The target is a Clan AA aspartic protease.

Target sequence: MGQVHAEIEIVNGEDVIQAQRGNLDIDEIKRIRITALVDTGAMHLSINENIQEYLQLPVIDSRRFQMANGKAIECLVVFPVTVHFQNRQANCSAVVLPGDAEPLLGVIPMEDMDVLIDPVRQELVVNPKHPDYAMHRI

Starting nanobody, numbered sequentially along the chain: QVQLQESGGGLVQAGGSLRLSCAASGNISSIRIMGWYRQAPGKEREFVAAIFRSGRAYYADSVKGRFTISRDNAKNTVYLQMNSLKPEDTAVYYCASGSRDYWGQGTQVTVSS

Predicted structure:
């Protein structure tokens, strides 16, 4: 099975909150469209330092993470981050990878958005059982 | 094994400045991020600022524009310059590695009105 990439939009979630409170104009909300590697072996949304700086995403923590090669790396954690894919949305934390590292879309935001990999087309799709909105068991 | 030692805390009036220091010793080659956290009485410990070995710095929104983190790699020391201090900045300030495996003992900062 080859690599699956998805076009997603990353939005500064603090800006969204401030706009809702009337402290920021809606056209001032920082956002960017990016290509992410869809990685079902990863838990978290991962972005890179350049995306964090561009969006001014709020840093709330730093932790140790294990990379795919098994090595541990210290990364900043940002929150809140809003992710859009087609008609879906998630609000989550993100891990900040060094430099221009390829962003990763992990299982936590994928489950929140109710999206999955179509194995035949090799692409990220909204769950075809719930095409109009995400459906979750709580 | 890594040891972190804070210094520079104290009592200051609102609007004033303080500079905190964190000296690191031991096997520090694996640490790429150093950070400051703070804990006010009755509150959870919160992130304040972090700096990479490269010098790239990050800040909590509550301190952005007022605090500056820096480092001197030759001395293995990280600094937090705190300007325009407010009573709500009153806390014990802790230096920590990016993994949060290593912490200093903390230094008290008190900002009086």
């Amino acid at each position: 099975m080859g690599q699956v990439h998805a076009e997603i939009e990353i939005v500064n979630g603090e800006d969204v909150i401030q706009a809702q409170r009337g402290n920021l104009d809606i056209d001032e909300i920082k956002r960017i469209r990016i290509t992410a590697l869809v990685d079902t072996g990863a838990m978290h949304l991962s972005i890179n330092e350049n995306i964090q700086e561009y969006l001014q995403l709020p840093v709330i923590d730093s932790r140790r993470f294990q990379m795919a090669n098994g090595k541990a790396i210290e990364c900043l954690v940002v929150f809140p981050v809003t992710v859009h894919f087609q008609n879906r949305q998630a609000n989550c934390s993100a891990v900040v990878l060094p430099g221009d590292a390829e962003p990763l879309l992990g299982v936590i935001p994928m489950e929140d958005m109710d999206v999955l990999i179509d194995p035949v087309r090799q692409e990220l799709v909204v769950n075809p059982k719930h095409p109009d909105y995400a459906m979750h068991r709580i | 094994q890594v040891q972190l030692q804070e210094s520079g805390g104290g009592l200051v009036q609102a609007g004033g400045s303080l500079r905190l220091s964190c000296a690191a010793s031991g096997n520090i080659s694996s640490i790429r991020i150093m950070g400051w956290y703070r804990q006010a009485p009755g509150k959870e410990r919160e992130f304040v600022a972090a700096i990479f070995r490269s010098g790239r710095a990050y800040y909590a929104d509550s301190v952005k524009g007022r605090f500056t983190i820096s480092r001197d790699n030759a001395k293995n020391t990280v600094y937090l310059q705190m300007n325009s201090l407010k009573p709500e900045d009153t806390a014990v300030y802790y230096c920590a590695s990016g993994s949060r495996d290593y912490w200093g003992q903390g230094t008290q900062v008190t900002v009086s009105s």

All structures and binding changes described here are computed predictions, not measurements.

## Trial 1: S99G

Binder S99, in CDR3, rests against target E74 and hydrogen-bonds to it through the backbone. Introducing S99G increases predicted affinity, and the variant becomes the current lead. Glycine keeps the backbone bond and gives up the packing. Removing the side chain may let the loop settle more comfortably against the target strand.

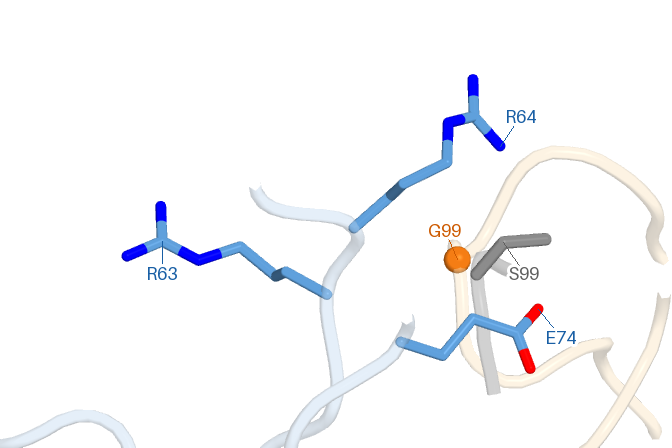
S99G beside target R63, R64 and E74, with the old side chain in gray, the new one in orange and target residues in blue. Dashes in these pictures mark polar contacts in a single prediction; some don't hold up in repeat predictions, and the text doesn't count them.

## Trial 2: F52L

Binder F52, in CDR2, lies against target L76. For predicted binding, F52L is beneficial, and it is carried forward. Leucine still meets L76, while binder R100 stops packing against target D61. A smaller aliphatic group may fit this hydrophobic spot better than a ring, though the contacts alone do not explain the gain.

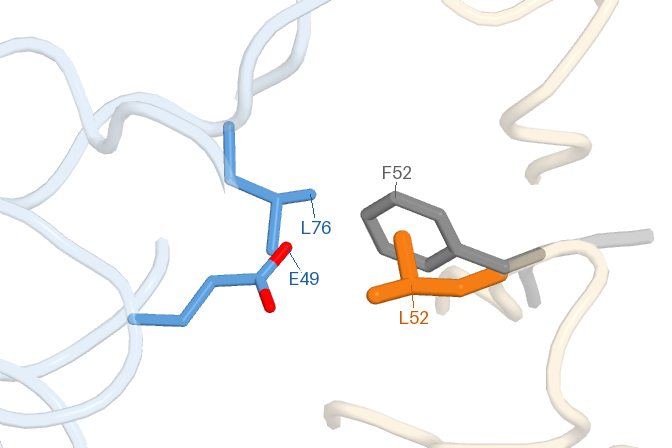
F52L with target E49 and L76.

## Trial 3: S30G

S30G removes a CDR1 side chain at a position that only grazes target E74. Predicted affinity holds roughly steady, and the current lead stays. Glycine is just as peripheral. Elsewhere, binder R56 gains packing against target E49 and a hydrogen bond to its backbone, while binder G98 loses its bond to target E74 and binder R100 its packing against target S62. These shifts may offset one another.

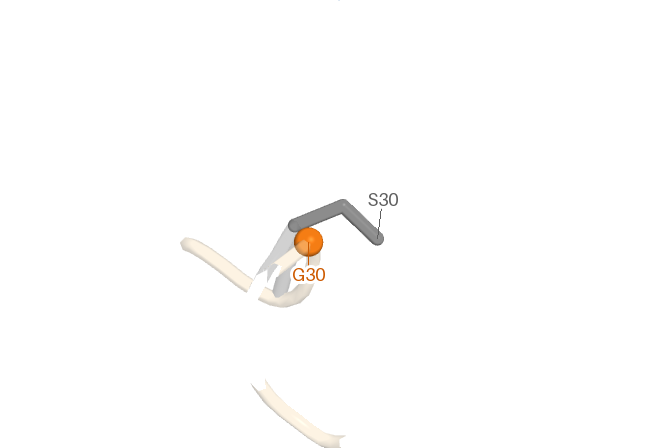
S30G, with no target residue near enough to draw.

## Trial 4: S30A

S30A takes just the hydroxyl from the same serine, at the fringe of target E74. According to the model, binding is essentially unaffected, and the substitution is not kept. Alanine also makes only glancing contact, which suggests that the hydroxyl contributes little.

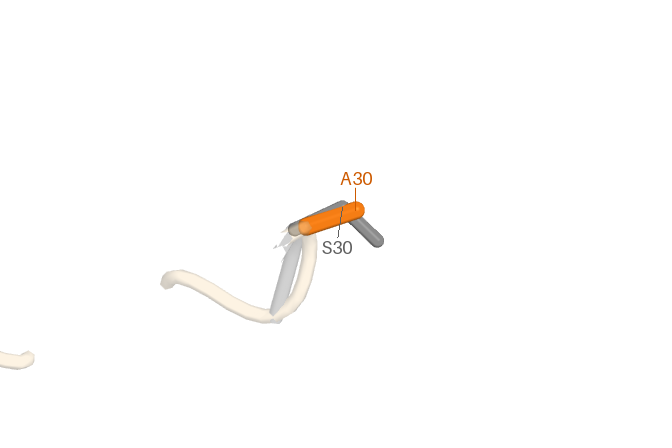
S30A, with no target residue within drawing range.

## Trial 5: G99T

G99T puts threonine where binder G99 bonds to target E74 through its backbone. The model indicates greatly decreased binding, so glycine stays. The variant cannot be placed reliably on the target, leaving its contacts unknown. Since glycine also outperforms serine, a branched side chain probably crowds this spot or strains the loop.

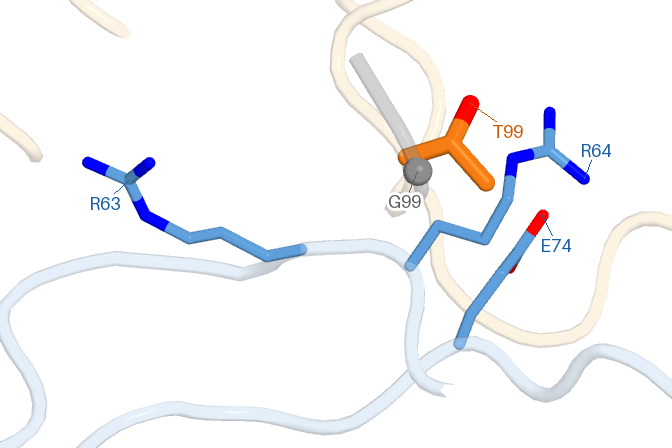
G99T with target R63, R64 and E74.

## Trial 6: G98D

G98D alters a CDR3 glycine whose backbone hydrogen-bonds to target S62 and E74 and to the backbone of target R63. Predicted affinity is sharply down, and the substitution is dropped. No dependable bound arrangement emerges. Aspartate may disturb the backbone pairing and bring a negative charge too near E74.

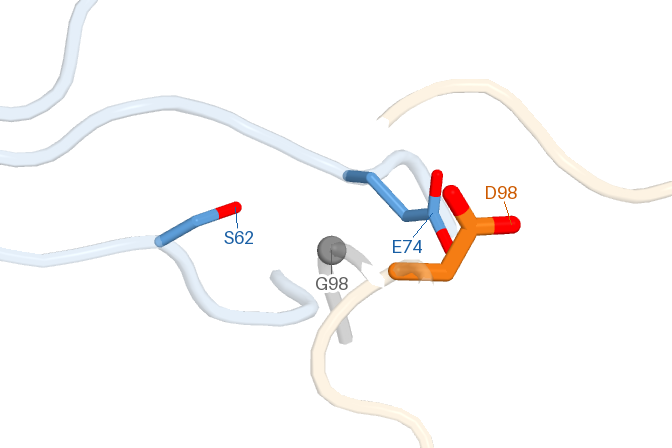
G98D overlaid on the earlier design's pose, with target S62 and E74.

## Trial 7: S30R

Binder S30 has only marginal contact with target E74. Introducing S30R leaves predicted affinity about unchanged, and serine is retained. Despite its opposite charge, arginine forms no salt bridge with E74. Binder R100 regains packing against target D61, and binder G98 loses its bond to E74. Position 30 appears too far out for its chemistry to matter much.

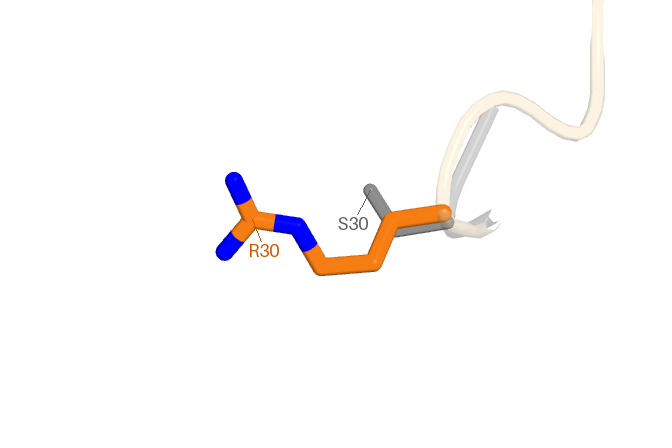
S30R, with no target residue close enough to show.

## Trial 8: Y58H and Y59S

In CDR2, binder Y58 sits against target Q52, V59 and L76, while binder Y59 just brushes target V59. Together, Y58H and Y59S are beneficial for predicted binding, and both enter the current lead. Histidine keeps the V59 and L76 contacts but leaves Q52, and serine makes no consistent target contact. A smaller ring seems sufficient to cover the hydrophobic pair, but the contacts do not explain the gain, and neither substitution can be credited alone.

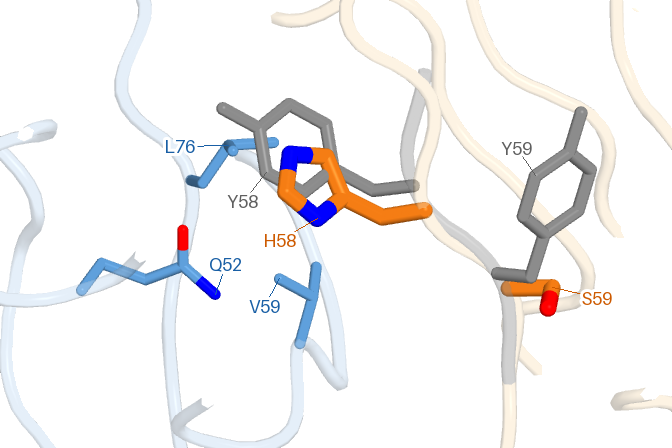
Y58H and Y59S with target Q52, V59 and L76.

## Trial 9: I31V and R32I

In CDR1, binder I31 scarcely reaches target E74. Binder R32 forms a salt bridge with target E49, leans on target P98, and bonds to E74 both through its own backbone and to that residue's backbone. With I31V and R32I, predicted affinity falls, and neither is kept.

Valine remains marginal, and I32 retains only the bond from its own backbone. Binder R56 gains a hydrogen bond to target Q52. The lost arginine contacts are the likelier cause, although this trial cannot separate the substitutions.

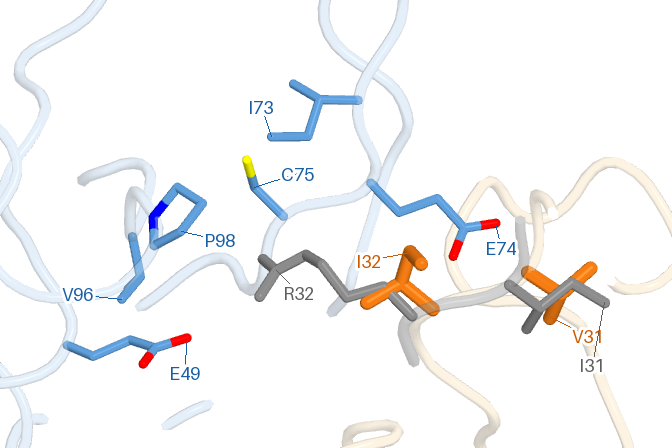
I31V and R32I with target E49, I73, E74, C75, V96 and P98.

## Trial 10: S30G

S30G is now made in the lead carrying H58 and S59, where binder S30 still only skims target E74. From what the model says, it likely has little effect on binding, and it is not adopted. Glycine makes the same faint contact, consistent with a position outside the working interface.

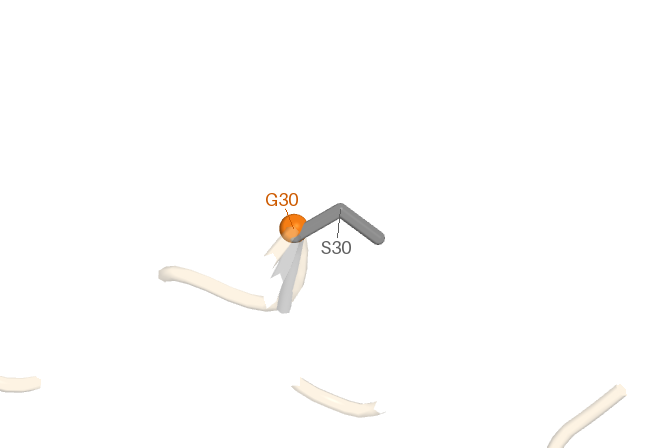
S30G, with no target residue near enough to appear.

## Trial 11: R32I

R32I alone replaces the binder arginine that engages target E49, E74 and P98. According to the model, it decreases binding, so arginine stays. Again only the backbone bond to E74 survives. R32I is therefore harmful without I31V, probably because a short, nonpolar side chain cannot supply arginine's reach, charge or hydrogen bonding.

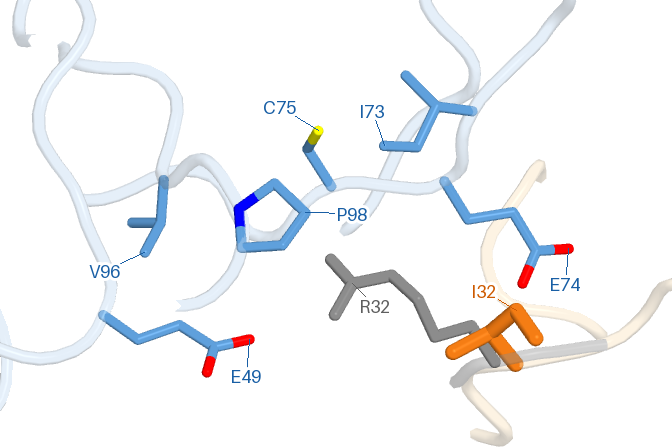
R32I with target E49, I73, E74, C75, V96 and P98.

## Trial 12: D101G

D101G removes the CDR3 aspartate that forms a salt bridge with target R64. Computed affinity is far down, and the current lead stands. The model finds no trustworthy placement for the variant. Loss of the charge pair is a plausible cause, and another glycine may also make the loop too flexible.

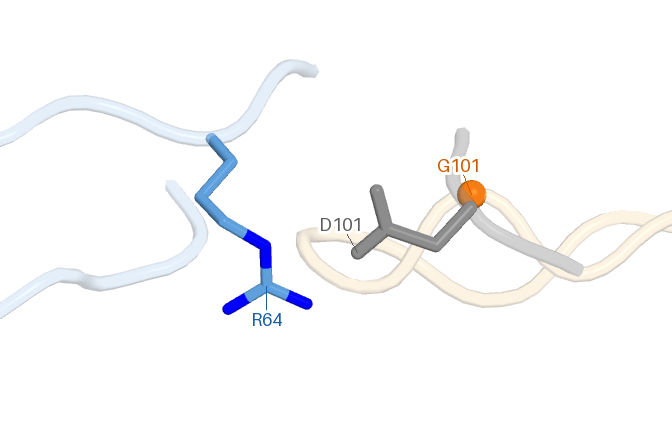
D101G overlaid on the earlier design's pose, with target R64.

## Trial 13: R32K and G99E

Binder R32 contacts target E49, E74 and P98, and binder G99 makes a backbone bond to E74. Introducing R32K and G99E greatly decreases predicted affinity, and both are discarded. The complex is too uncertain for contacts to be read. Glutamate could crowd position 99 and repel E74, while lysine keeps arginine's charge but not its bonding geometry. Their separate effects are unknown.

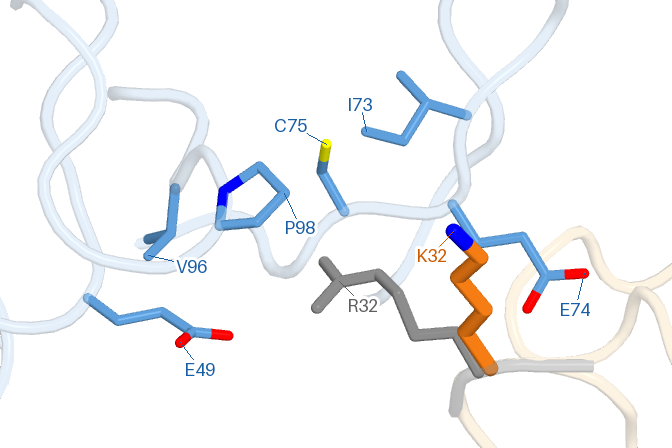
R32K with target E49, I73, E74, C75, V96 and P98.

## Trial 14: I33L

Binder I33, in CDR1, nestles among target S62, E74, C75 and L76 and has a backbone bond to E74. For modelled binding, I33L is detrimental, so isoleucine is retained. Leucine keeps all of these contacts except S62, which gains a hydrogen bond from binder Y37. The two side chains are isomers, so shape probably decides: isoleucine's branch near the backbone seems to fill this space better.

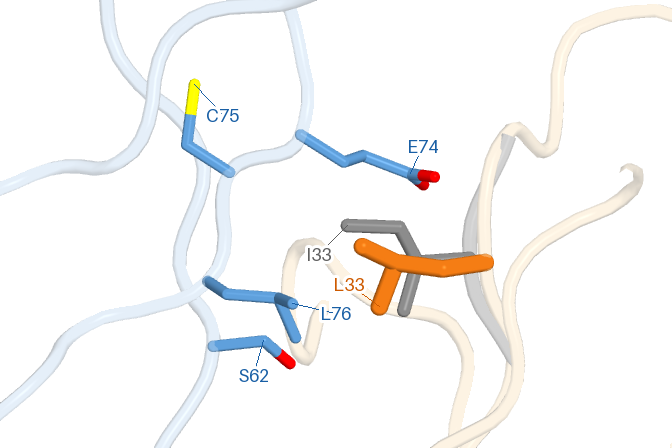
I33L with target S62, E74, C75 and L76.

## Trial 15: G98D

G98D is made in the current lead, where the backbone of binder G98 bonds to target S62 and R63. Predicted affinity falls steeply, and glycine stays. Aspartate forms a salt bridge with target R64 but sits near the like charge of target E74. The S62 and R63 bonds disappear, as do the backbone bonds from binder R32, I33 and G99 to E74. The new charge pair apparently cannot make up for the disrupted network.

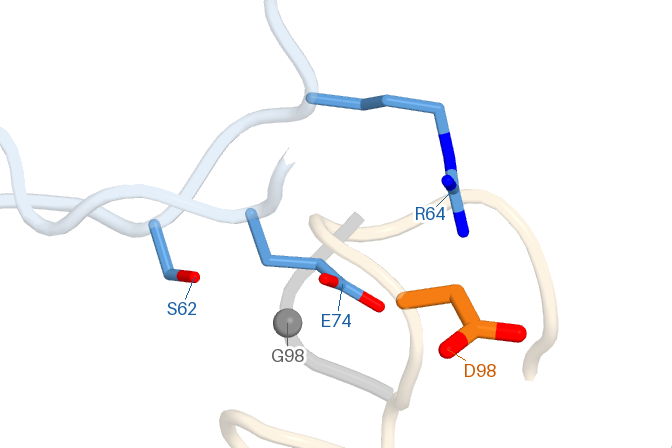
G98D with target S62, R64 and E74.

## Trial 16: A50F and G98Y

Binder A50, in CDR2, hardly contacts target L76, while binder G98 bonds through its backbone to target S62 and R63. From what the model says, A50F with G98Y likely has little net effect on binding, and the pair is not adopted.

The binder docks differently, however. F50 meets target E74 and L76. Y98 lies against target E49, C75, L76, V96 and P98 and hydrogen-bonds to the backbones of L76 and V96. These contacts may compensate for the lost pairing, but they do not show that tyrosine fits the original pose.

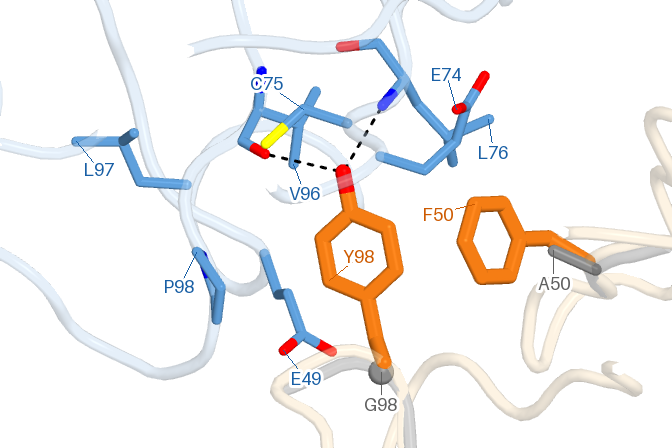
A50F and G98Y, with the old binder overlaid on the new pose, beside target E49, E74, C75, L76, V96, L97 and P98.

## The final design

The best design is the lead from trial 8, carrying F52L, Y58H, Y59S and S99G. It is predicted to bind far better than the starting nanobody, and its interface is modelled with confidence.

Final sequence: QVQLQESGGGLVQAGGSLRLSCAASGNISSIRIMGWYRQAPGKEREFVAAILRSGRAHSADSVKGRFTISRDNAKNTVYLQMNSLKPEDTAVYYCASGGRDYWGQGTQVTVSS

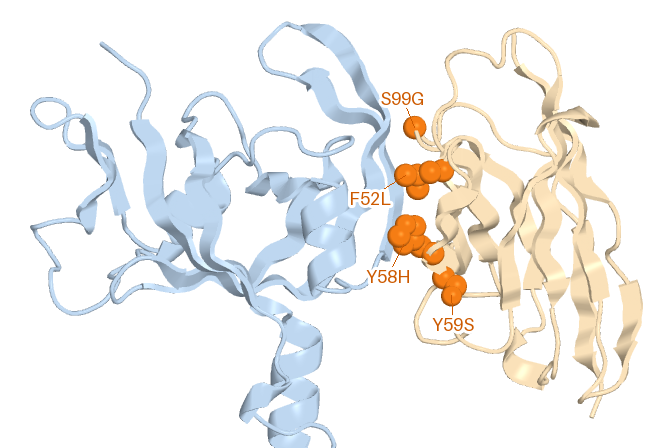
The whole final complex, with the target in pale blue, the binder in pale orange and side chains that differ from the start as orange spheres.

## What this target wants from a binder

The predictions favor close backbone contact with the target's strands: binder R32, I33 and G99 bond to target E74, and binder G98 to target S62 and R63. In this pose, glycine is the preferred residue among those tried at both 98 and 99.

They also favor well-fitted side chains over target V59 and L76, with isoleucine at binder position 33, leucine at 52, and histidine at 58 (tested only together with serine at 59). Around this patch, arginine at 32 pairs with target E49 and aspartate at 101 with target R64. Binder R56 and R100 form salt bridges with target E53 and D61, respectively. In the binder's framework, Y37 hydrogen-bonds to target D61 and F47 covers target V59, I60 and D61, although none of these last four binder positions is tested.

The predictions argue against aspartate at binder position 98, threonine and possibly glutamate at 99, leucine at 33, and giving up the charged side chains at 32 or 101. Position 30 tolerates glycine, alanine and arginine, with no predicted gain from any of them.